The nanobody covers a patch of helices and loops on a bacterial RimJ/RimL family N-acetyltransferase. Leucine, phenylalanine and proline side chains make much of this surface nonpolar, with several glutamates and an arginine alongside. Every structure and binding effect described here comes from computation, and none has been measured.

Target sequence: MNIPELETERLRLRAWRDSDIEPYIEMCADEEIMRHLTGKPMTRQEGWRHAAYIIGHWQLRGYGHWALEHKESGLFAGRLGFFNPEDWPGFEIGWAISRPFWRQGLAEEGARRALAYAFEEMGREELISVINPENTASIALAEKLGERYQRDDEVFGHKVSIYGMSKRDWLAANKA

Starting nanobody: EVQLVESGGGLVQAGGSLRLSCVASGIELRYHIMAWYRQPPGNERDWVATIYYSQILYADSVKGRFTVSRDNAKNTLYLQMNSLEPEDTATYYCWDINSKIWGQGTLVTVSS

Predicted complex (target, then binder):
């Protein structure tokens, strides 16, 4: 399978490497990162399984979350991309950034590149984000990207907020 | 207020070893990308190593000889320098990428 590589000014969105797994496990164990994603940090075993799940999603769907590489430092910076496993509410864009890279606009930078890919190259007509209602930072970013609140939903017993955007809305915003 | 204090520098013969320390205050070191730089006499600061959790990168000139590590309980970053060469003579600085704070440096002199 050929996983496309995308680039921004500061990020490389690339295929996962063995060297990303340990940093990802560490990220999944971070209480501040995981507070608004799963509610609690993952054990090492859970983090490894989650990495395998994300990587396997590429095989099963033909798209997924890229590993983020921060170009200047050479470090793994998190994950960003698309997600639609079985029983998911729709084709989702999502992100999780490693803590030392927060508040630098990297999630927005990566997400805007991924949006262009989804709408211009993958031919998607719409997408969503599935966000914990308490995750105000992710909600703010989704709104900044041009997503709007659509509805409340439930994913595996957890209440979530669905934000979304159409290709038409994206094209109109990016022509301004 | 973020403060970084290096120590452990000194005079050592070529082939010898030294261990540098950088004690941090005002941050929890484990959540920051930390780096070592060095400034040879009369030259600019050169990157030596970067560490964040298990992610560790080294400059080619020090790979295999230098090891960076940290002790989170002591909020301290270390640089273990082995097989020292006269070209390693420099003032060594601890750098916190996130707060953009330098330490004051510790001098290492490697004699032949």
């Amino acid at each position: 399978m050929n996983i496309p590589e995308l680039e921004t000014e500061r990020l490389r969105l690339r295929a996962w490497r063995d060297s990303d797994i340990e940093p990802y496990i560490e990220m999944c164990a971070d209480e501040e990162i995981m507070r608004h994603l799963t509610g609690k940090p993952m054990t090492r075993q859970e983090g490894w399984r989650h990495a395998a799940y994300i990587i396997g999603h590429w095989q099963l769907r033909g798209y997924g979350h890229w590993a983020l590489e921060h170009k200047e430092s050479g470090l793994f910076a998190g994950r960003l991309g698309f997600f639609n496993p079985e029983d998911w509410p729709g084709f989702e864009i999502g992100w999780a950034i490693s803590r030392p890279f927060w508040r630098q606009g990297l999630a927005e930078e990566g997400a805007r590149r991924a949006l262009a890919y989804a709408f211009e190259e993958m031919g998607r007509e719409e997408l969503i984000s599935v966000i914990n209602p308490e995750n105000t930072a992710s909600i703010a970013l989704a709104e900044k990207l041009g997503e709007r609140y659509q509805r409340d939903d439930e994913v595996f017993g957890h209440k979530v907020s669905i934000y979304g955007m159409s290709k038409r809305d994206w094209l109109a915003a990016n022509k301004a | 207020e973020v403060q970084l204090v290096e120590s452990g520098g000194g005079l050592v013969q070529a082939g010898g070893s030294l261990r540098l320390s950088c004690v941090a205050s005002g941050i929890e070191l484990r959540y920051h990308i930390m780096a070592w730089y060095r400034q040879p006499p009369g030259n600019e600061r050169d990157w030596v190593a970067t560490i964040y959790y298990s992610q560790i990168l080294y400059a080619d000139s020090v790979k295999g000889r230098f090891t960076v590590s940290r002790d989170n309980a002591k909020n301290t970053l270390y640089l273990q320098m082995n097989s020292l060469e006269p070209e390693d003579t420099a003032t060594y600085y601890c750098w916190d990428i996130n707060s953009k704070i330098w330490g004051q440096g510790t001098l290492v002199t490697v004699s032949s």

Residues are numbered sequentially along each chain, without an antibody numbering scheme. Each trial makes one or two swaps in the template, the best design so far.

## Trial 1: Position 53

With glycine in place of the binder's Tyr53, in CDR2, predicted affinity improves sharply. The tyrosine rests against the target's Glu26, which glycine hardly reaches. Elsewhere, the binder's Thr50 gains contact with the target's Leu75, while its Asn98 stops packing against the target's Pro100. Removing the ring may let the loop settle more comfortably. Gly53 joins the template.

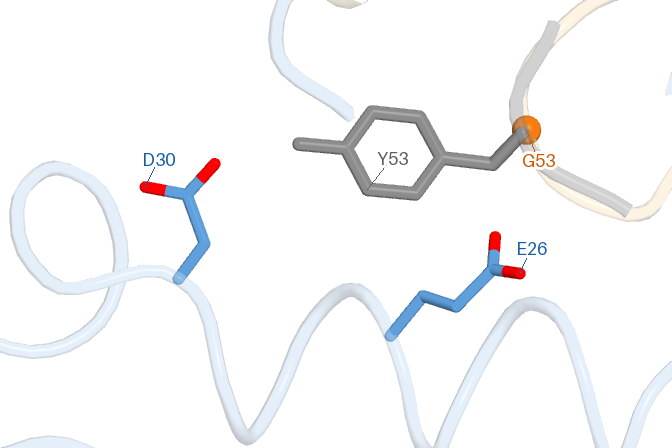
Glycine in place of Tyr53 near the target's Glu26 and Asp30, with the old side chain gray, the new residue orange and target residues blue. These views use one predicted model apiece and draw its polar contacts as dashes; a bond that most other predictions lack is treated as absent in the text.

## Trial 2: Positions 56 and 100

Taken together, lysine in place of Ile56 in CDR2 and arginine in place of Lys100 in CDR3 appear to favor binding in the model. Neither old residue has a lasting target contact, nor does Lys56. Arg100, however, forms a salt bridge with the target's Glu72, and the binder's Ile97 now meets the target's Ser73. Arginine's long reach and broad charged tip offer a plausible explanation, though neither swap is tested alone. Both carry forward.

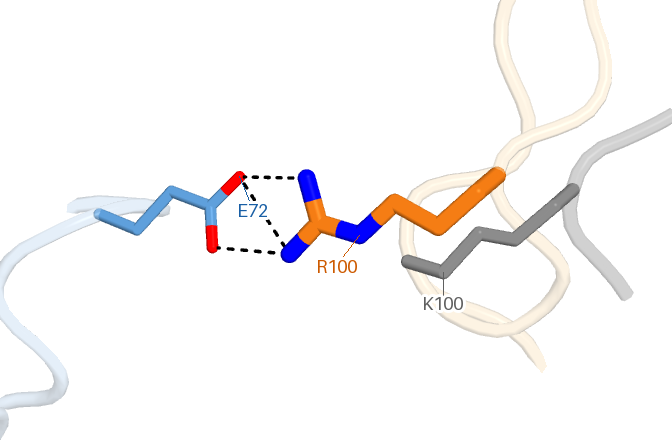
Arginine in place of Lys100, with the target's Glu72.

## Trial 3: Positions 31 and 52

Bearing aspartates in place of Tyr31 in CDR1 and Tyr52 in CDR2, the binder is predicted to bind much less strongly. Tyr31 lies against the target's Arg99, whereas Asp31 only grazes Arg99 and Pro100. Tyr52 covers the target's Pro100, and Asp52 puts a charge against both that proline and Leu75. Acid on a nonpolar patch is probably costly, but either swap could contribute. Both are dropped.

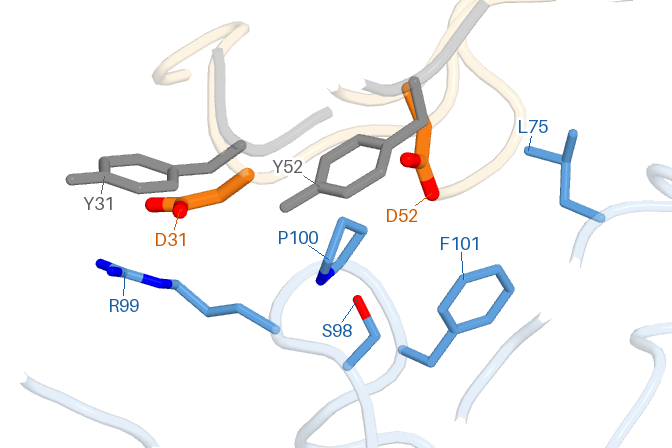
Aspartates in place of Tyr31 and Tyr52, near the target's Leu75, Arg99 and Pro100.

## Trial 4: Position 54

Predicted binding with threonine in place of Ser54, in CDR2, is on par with the template's. Serine hydrogen-bonds to the target's Glu26 through both backbone and side chain. Threonine preserves this arrangement and adds packing against the target's Glu22 and Glu26, to no evident benefit. Serine stays.

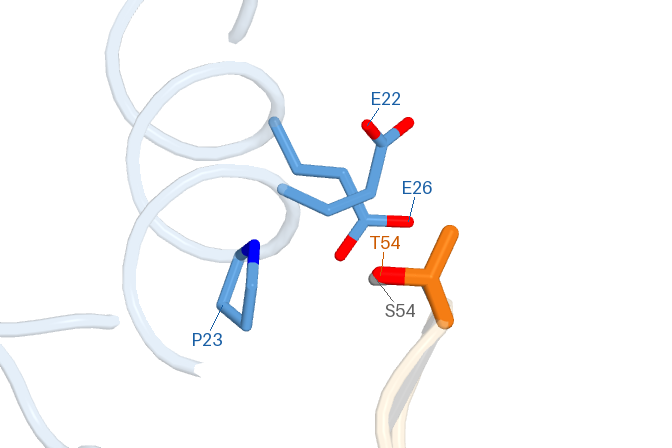
Threonine in place of Ser54, beside the target's Glu22, Pro23 and Glu26.

## Trial 5: Positions 53 and 97

With isoleucine in place of Gly53 and leucine in place of Ile97, in CDR3, the target is expected to be bound about as well as by the template. Ile53 restores packing against the target's Glu26, and Leu97 reaches the target's Glu72 as well as Ser73. Meanwhile, the binder's Ser54 loses its backbone hydrogen bond to Glu26. Gains and losses may cancel, and the pair is not kept.

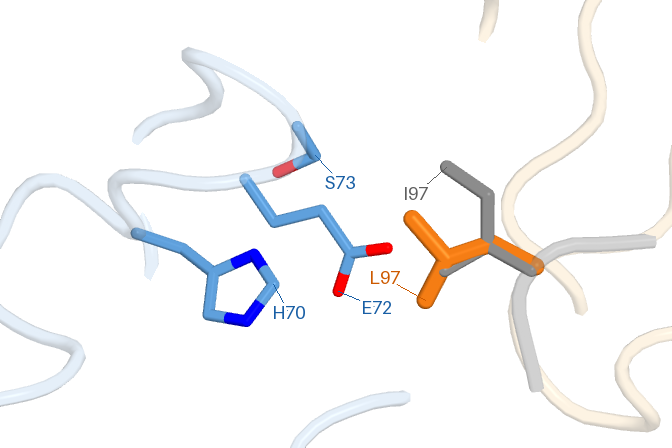
Leucine in place of Ile97, near the target's His70, Glu72 and Ser73.

## Trial 6: Position 52

Arginine goes in place of Tyr52, and relative to the template, modelled binding deteriorates badly. The variant has no reliable docked position, so its contacts cannot be read. A flexible, charged chain is probably a poor substitute for an aromatic face on the target's Pro100. Tyrosine remains.

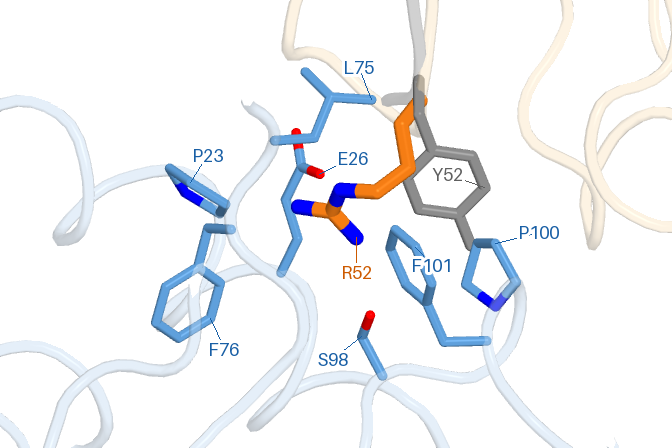
Arginine in place of Tyr52, with target residues including Leu75, Pro100 and Phe101.

## Trial 7: Positions 33 and 52

For the variant with methionine in place of Ile33, in CDR1, and asparagine in place of Tyr52, predicted affinity declines steeply. Ile33 normally nestles against the target's Leu75, Pro100 and Phe101, while Tyr52 shares the proline. The model cannot place this variant with confidence. Disturbing two contacts on the same nonpolar patch may be responsible, though their effects cannot be separated. Neither swap is kept.

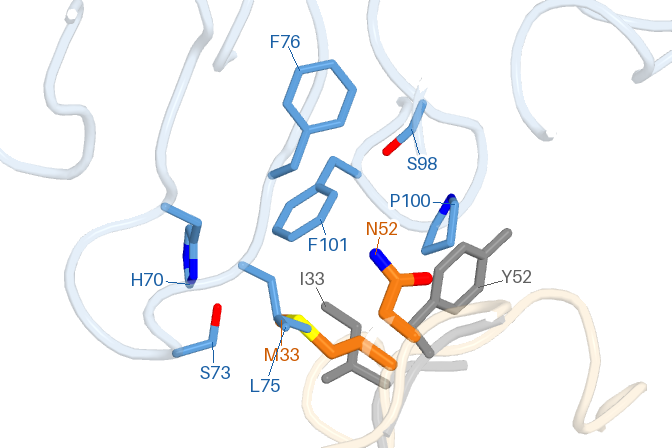
Methionine in place of Ile33 and asparagine in place of Tyr52, with the target's Leu75, Pro100 and Phe101.

## Trial 8: Position 55

Taken on its own, methionine in place of Gln55, in CDR2, appears to strongly disfavor binding in the model. Glutamine fits against the target's Pro23, Leu75 and Phe76, and hydrogen-bonds to the Phe76 backbone. Methionine is similar in size but lacks the amide, which suggests that this bond matters, although no dependable pose emerges to confirm it. Gln55 stays.

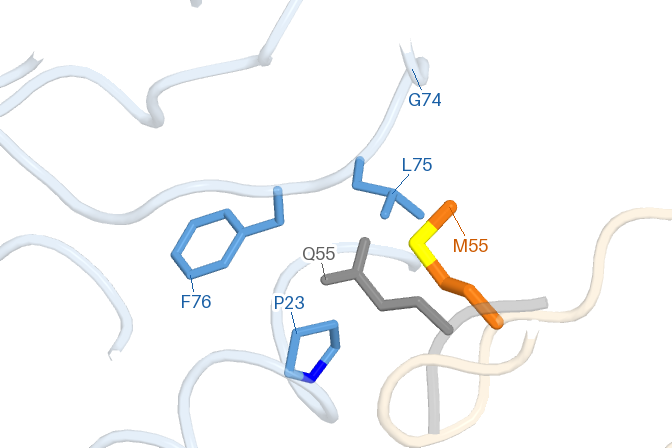
Methionine in place of Gln55, with the target's Pro23, Leu75 and Phe76.

## Trial 9: Position 97

Bearing only leucine in place of Ile97, the binder is predicted to bind more strongly. The side chain's contact shifts from the target's Ser73 to Glu72, the salt-bridge partner of the binder's Arg100. Leucine branches farther from the backbone, which may suit the nonpolar stem of that glutamate. The result also implies that Ile53 offsets this benefit in trial 5. Leu97 enters the template.

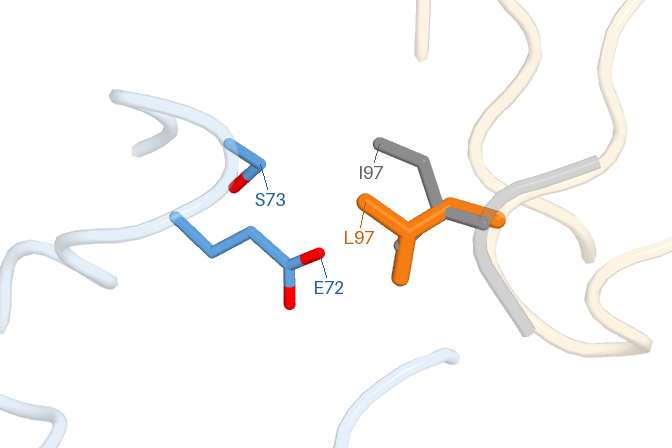
Leucine in place of Ile97, beside the target's Glu72 and Ser73.

## Trial 10: Position 54

Computed binding with aspartate in place of Ser54 is far worse than the template's. Aspartate still touches the target's Glu26, but the hydrogen bonds vanish and its negative charge sits close to both Glu22 and Glu26. Since threonine is tolerated, this acidic spot seems to want a hydrogen-bond donor. The swap is dropped.

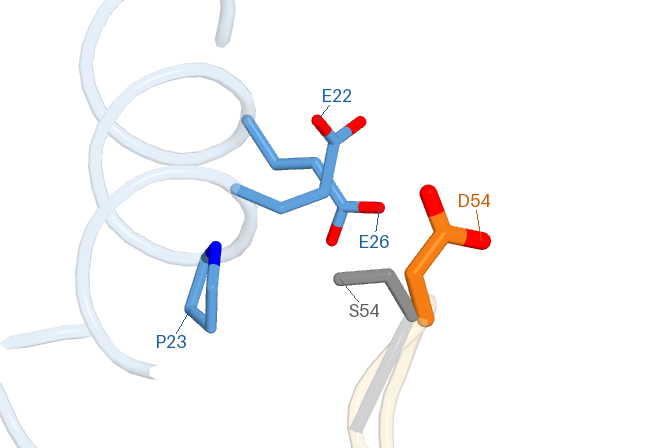
Aspartate in place of Ser54, near the target's Glu22 and Glu26.

## Trial 11: Positions 31 and 33

With glutamate in place of Tyr31 and alanine in place of Ile33, the target is expected to be bound less well than by the template. Glu31 forms a salt bridge with the target's Arg99, but Ala33 keeps only Pro100, giving up Leu75 and Phe101. The binder's Tyr52 picks up Leu75, and its Leu97 moves from the target's Glu72 to His70 and Phe101. The new contacts seem not to repay the lost packing, though neither swap is isolated. The template stands.

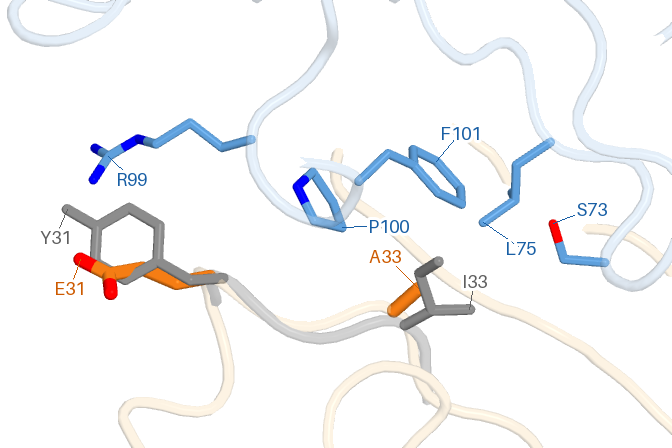
Glutamate in place of Tyr31 and alanine in place of Ile33, with the target's Leu75, Arg99, Pro100 and Phe101.

## Trial 12: Positions 53 and 57

Serine goes in place of Gly53 and phenylalanine in place of Leu57, both in CDR2, and modelled binding deteriorates. Ser53 hydrogen-bonds to the target's Glu26, while Phe57 meets the target's Gly74 and Leu75 as leucine does. The binder's Tyr52 takes over from Thr50 against Leu75, and Ser54 loses its backbone bond to Glu26, as in trial 5. Either swap could be nudging the loop, and neither carries forward.

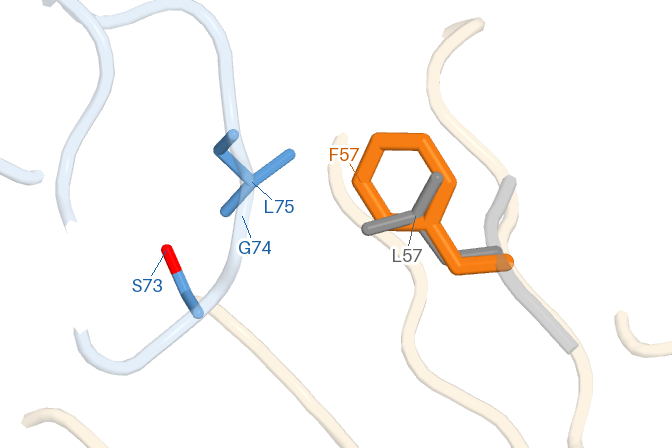
Phenylalanine in place of Leu57, near the target's Ser73, Gly74 and Leu75.

## Trial 13: Position 31

For the variant with glycine in place of Tyr31, predicted affinity holds about steady. The contact with the target's Arg99 disappears, leaving only a faint brush with Pro100. The ring therefore seems dispensable, which casts more suspicion on Asp52 in trial 3. With nothing gained, Tyr31 stays.

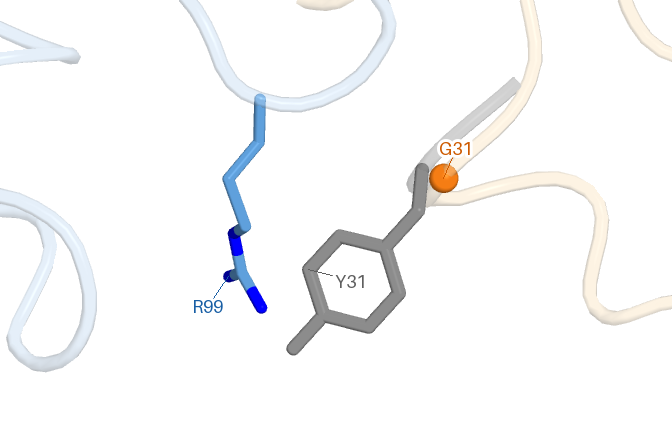
Glycine in place of Tyr31, near the target's Arg99.

## Trial 14: Positions 31 and 52

Taken together, lysine in place of Tyr31 and threonine in place of Tyr52 appear to heavily disfavor binding in the model. Lys31 still touches the target's Arg99 but brings like charges together. Thr52 leaves the target's Pro100 for Leu75, and the binder's Leu97 adds contact with the target's His70. Repulsion and lost cover for the proline could both contribute. The pair is discarded.

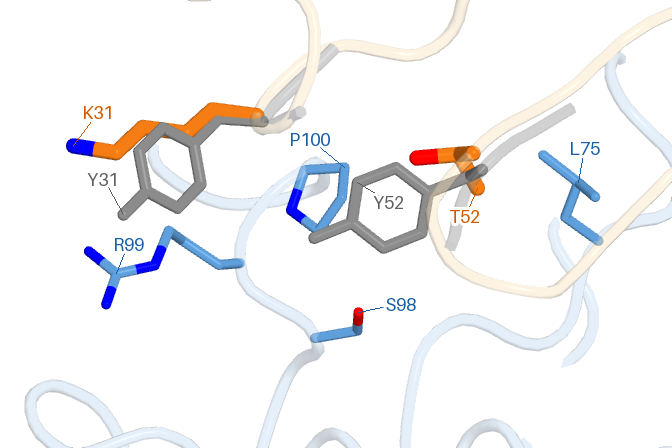
Lysine in place of Tyr31 and threonine in place of Tyr52, with the target's Leu75, Arg99 and Pro100.

## Trial 15: Position 55

Bearing leucine in place of Gln55, the binder is predicted to bind far less strongly, and its placement is uncertain. Like methionine, leucine could suit the target's nonpolar Pro23, Leu75 and Phe76, but its side chain cannot hydrogen-bond to the Phe76 backbone. The missing amide is a likely common cause. Glutamine remains.

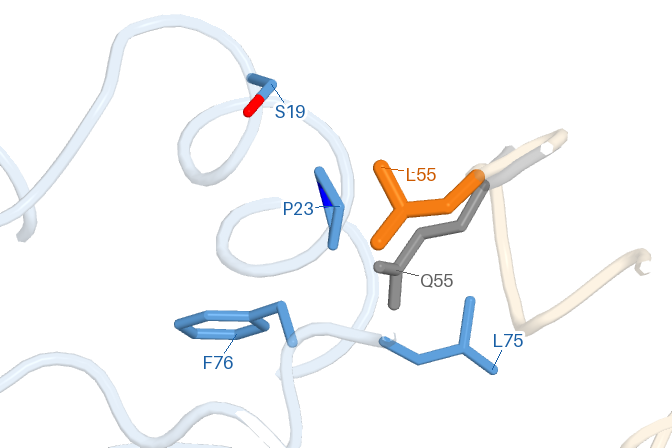
Leucine in place of Gln55, laid onto the earlier design's pose, near the target's Pro23, Leu75 and Phe76.

## What this target wants

The best design is the template from trial 9, carrying Gly53, Lys56, Leu97 and Arg100. It has a confidently modelled interface and is predicted to bind far better than the starting nanobody.

Best design: EVQLVESGGGLVQAGGSLRLSCVASGIELRYHIMAWYRQPPGNERDWVATIYGSQKLYADSVKGRFTVSRDNAKNTLYLQMNSLEPEDTATYYCWDLNSRIWGQGTLVTVSS

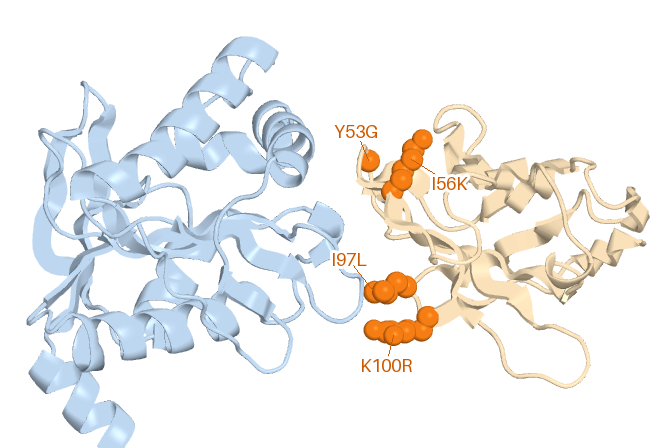
The whole final complex, with the target pale blue, the binder pale orange and side chains that differ from the start as orange spheres.

The predictions favor nonpolar cover for the target's Leu75, Pro100 and Phe101, supplied by the binder's Ile33 and Tyr52, with Thr50 and Leu57 also meeting Leu75. Every variant that replaces Ile33 or Tyr52 fares worse, although only arginine at 52 is tested alone. Position 55 needs polarity amid this packing, apparently so that glutamine's amide can reach the target's Phe76 backbone.

Facing the target's Glu26, the predictions favor glycine at binder position 53 and a small hydroxyl side chain at 54. In CDR3, they favor leucine at 97 and probably arginine at 100, both against the target's Glu72, while Asn98 holds a hydrogen bond to the target's Pro100 backbone. Binder position 31 can do without its ring.

The choices to avoid in the binder are tyrosine at 53, an acid at 54, a nonpolar side chain at 55, and charged or small polar replacements at 52.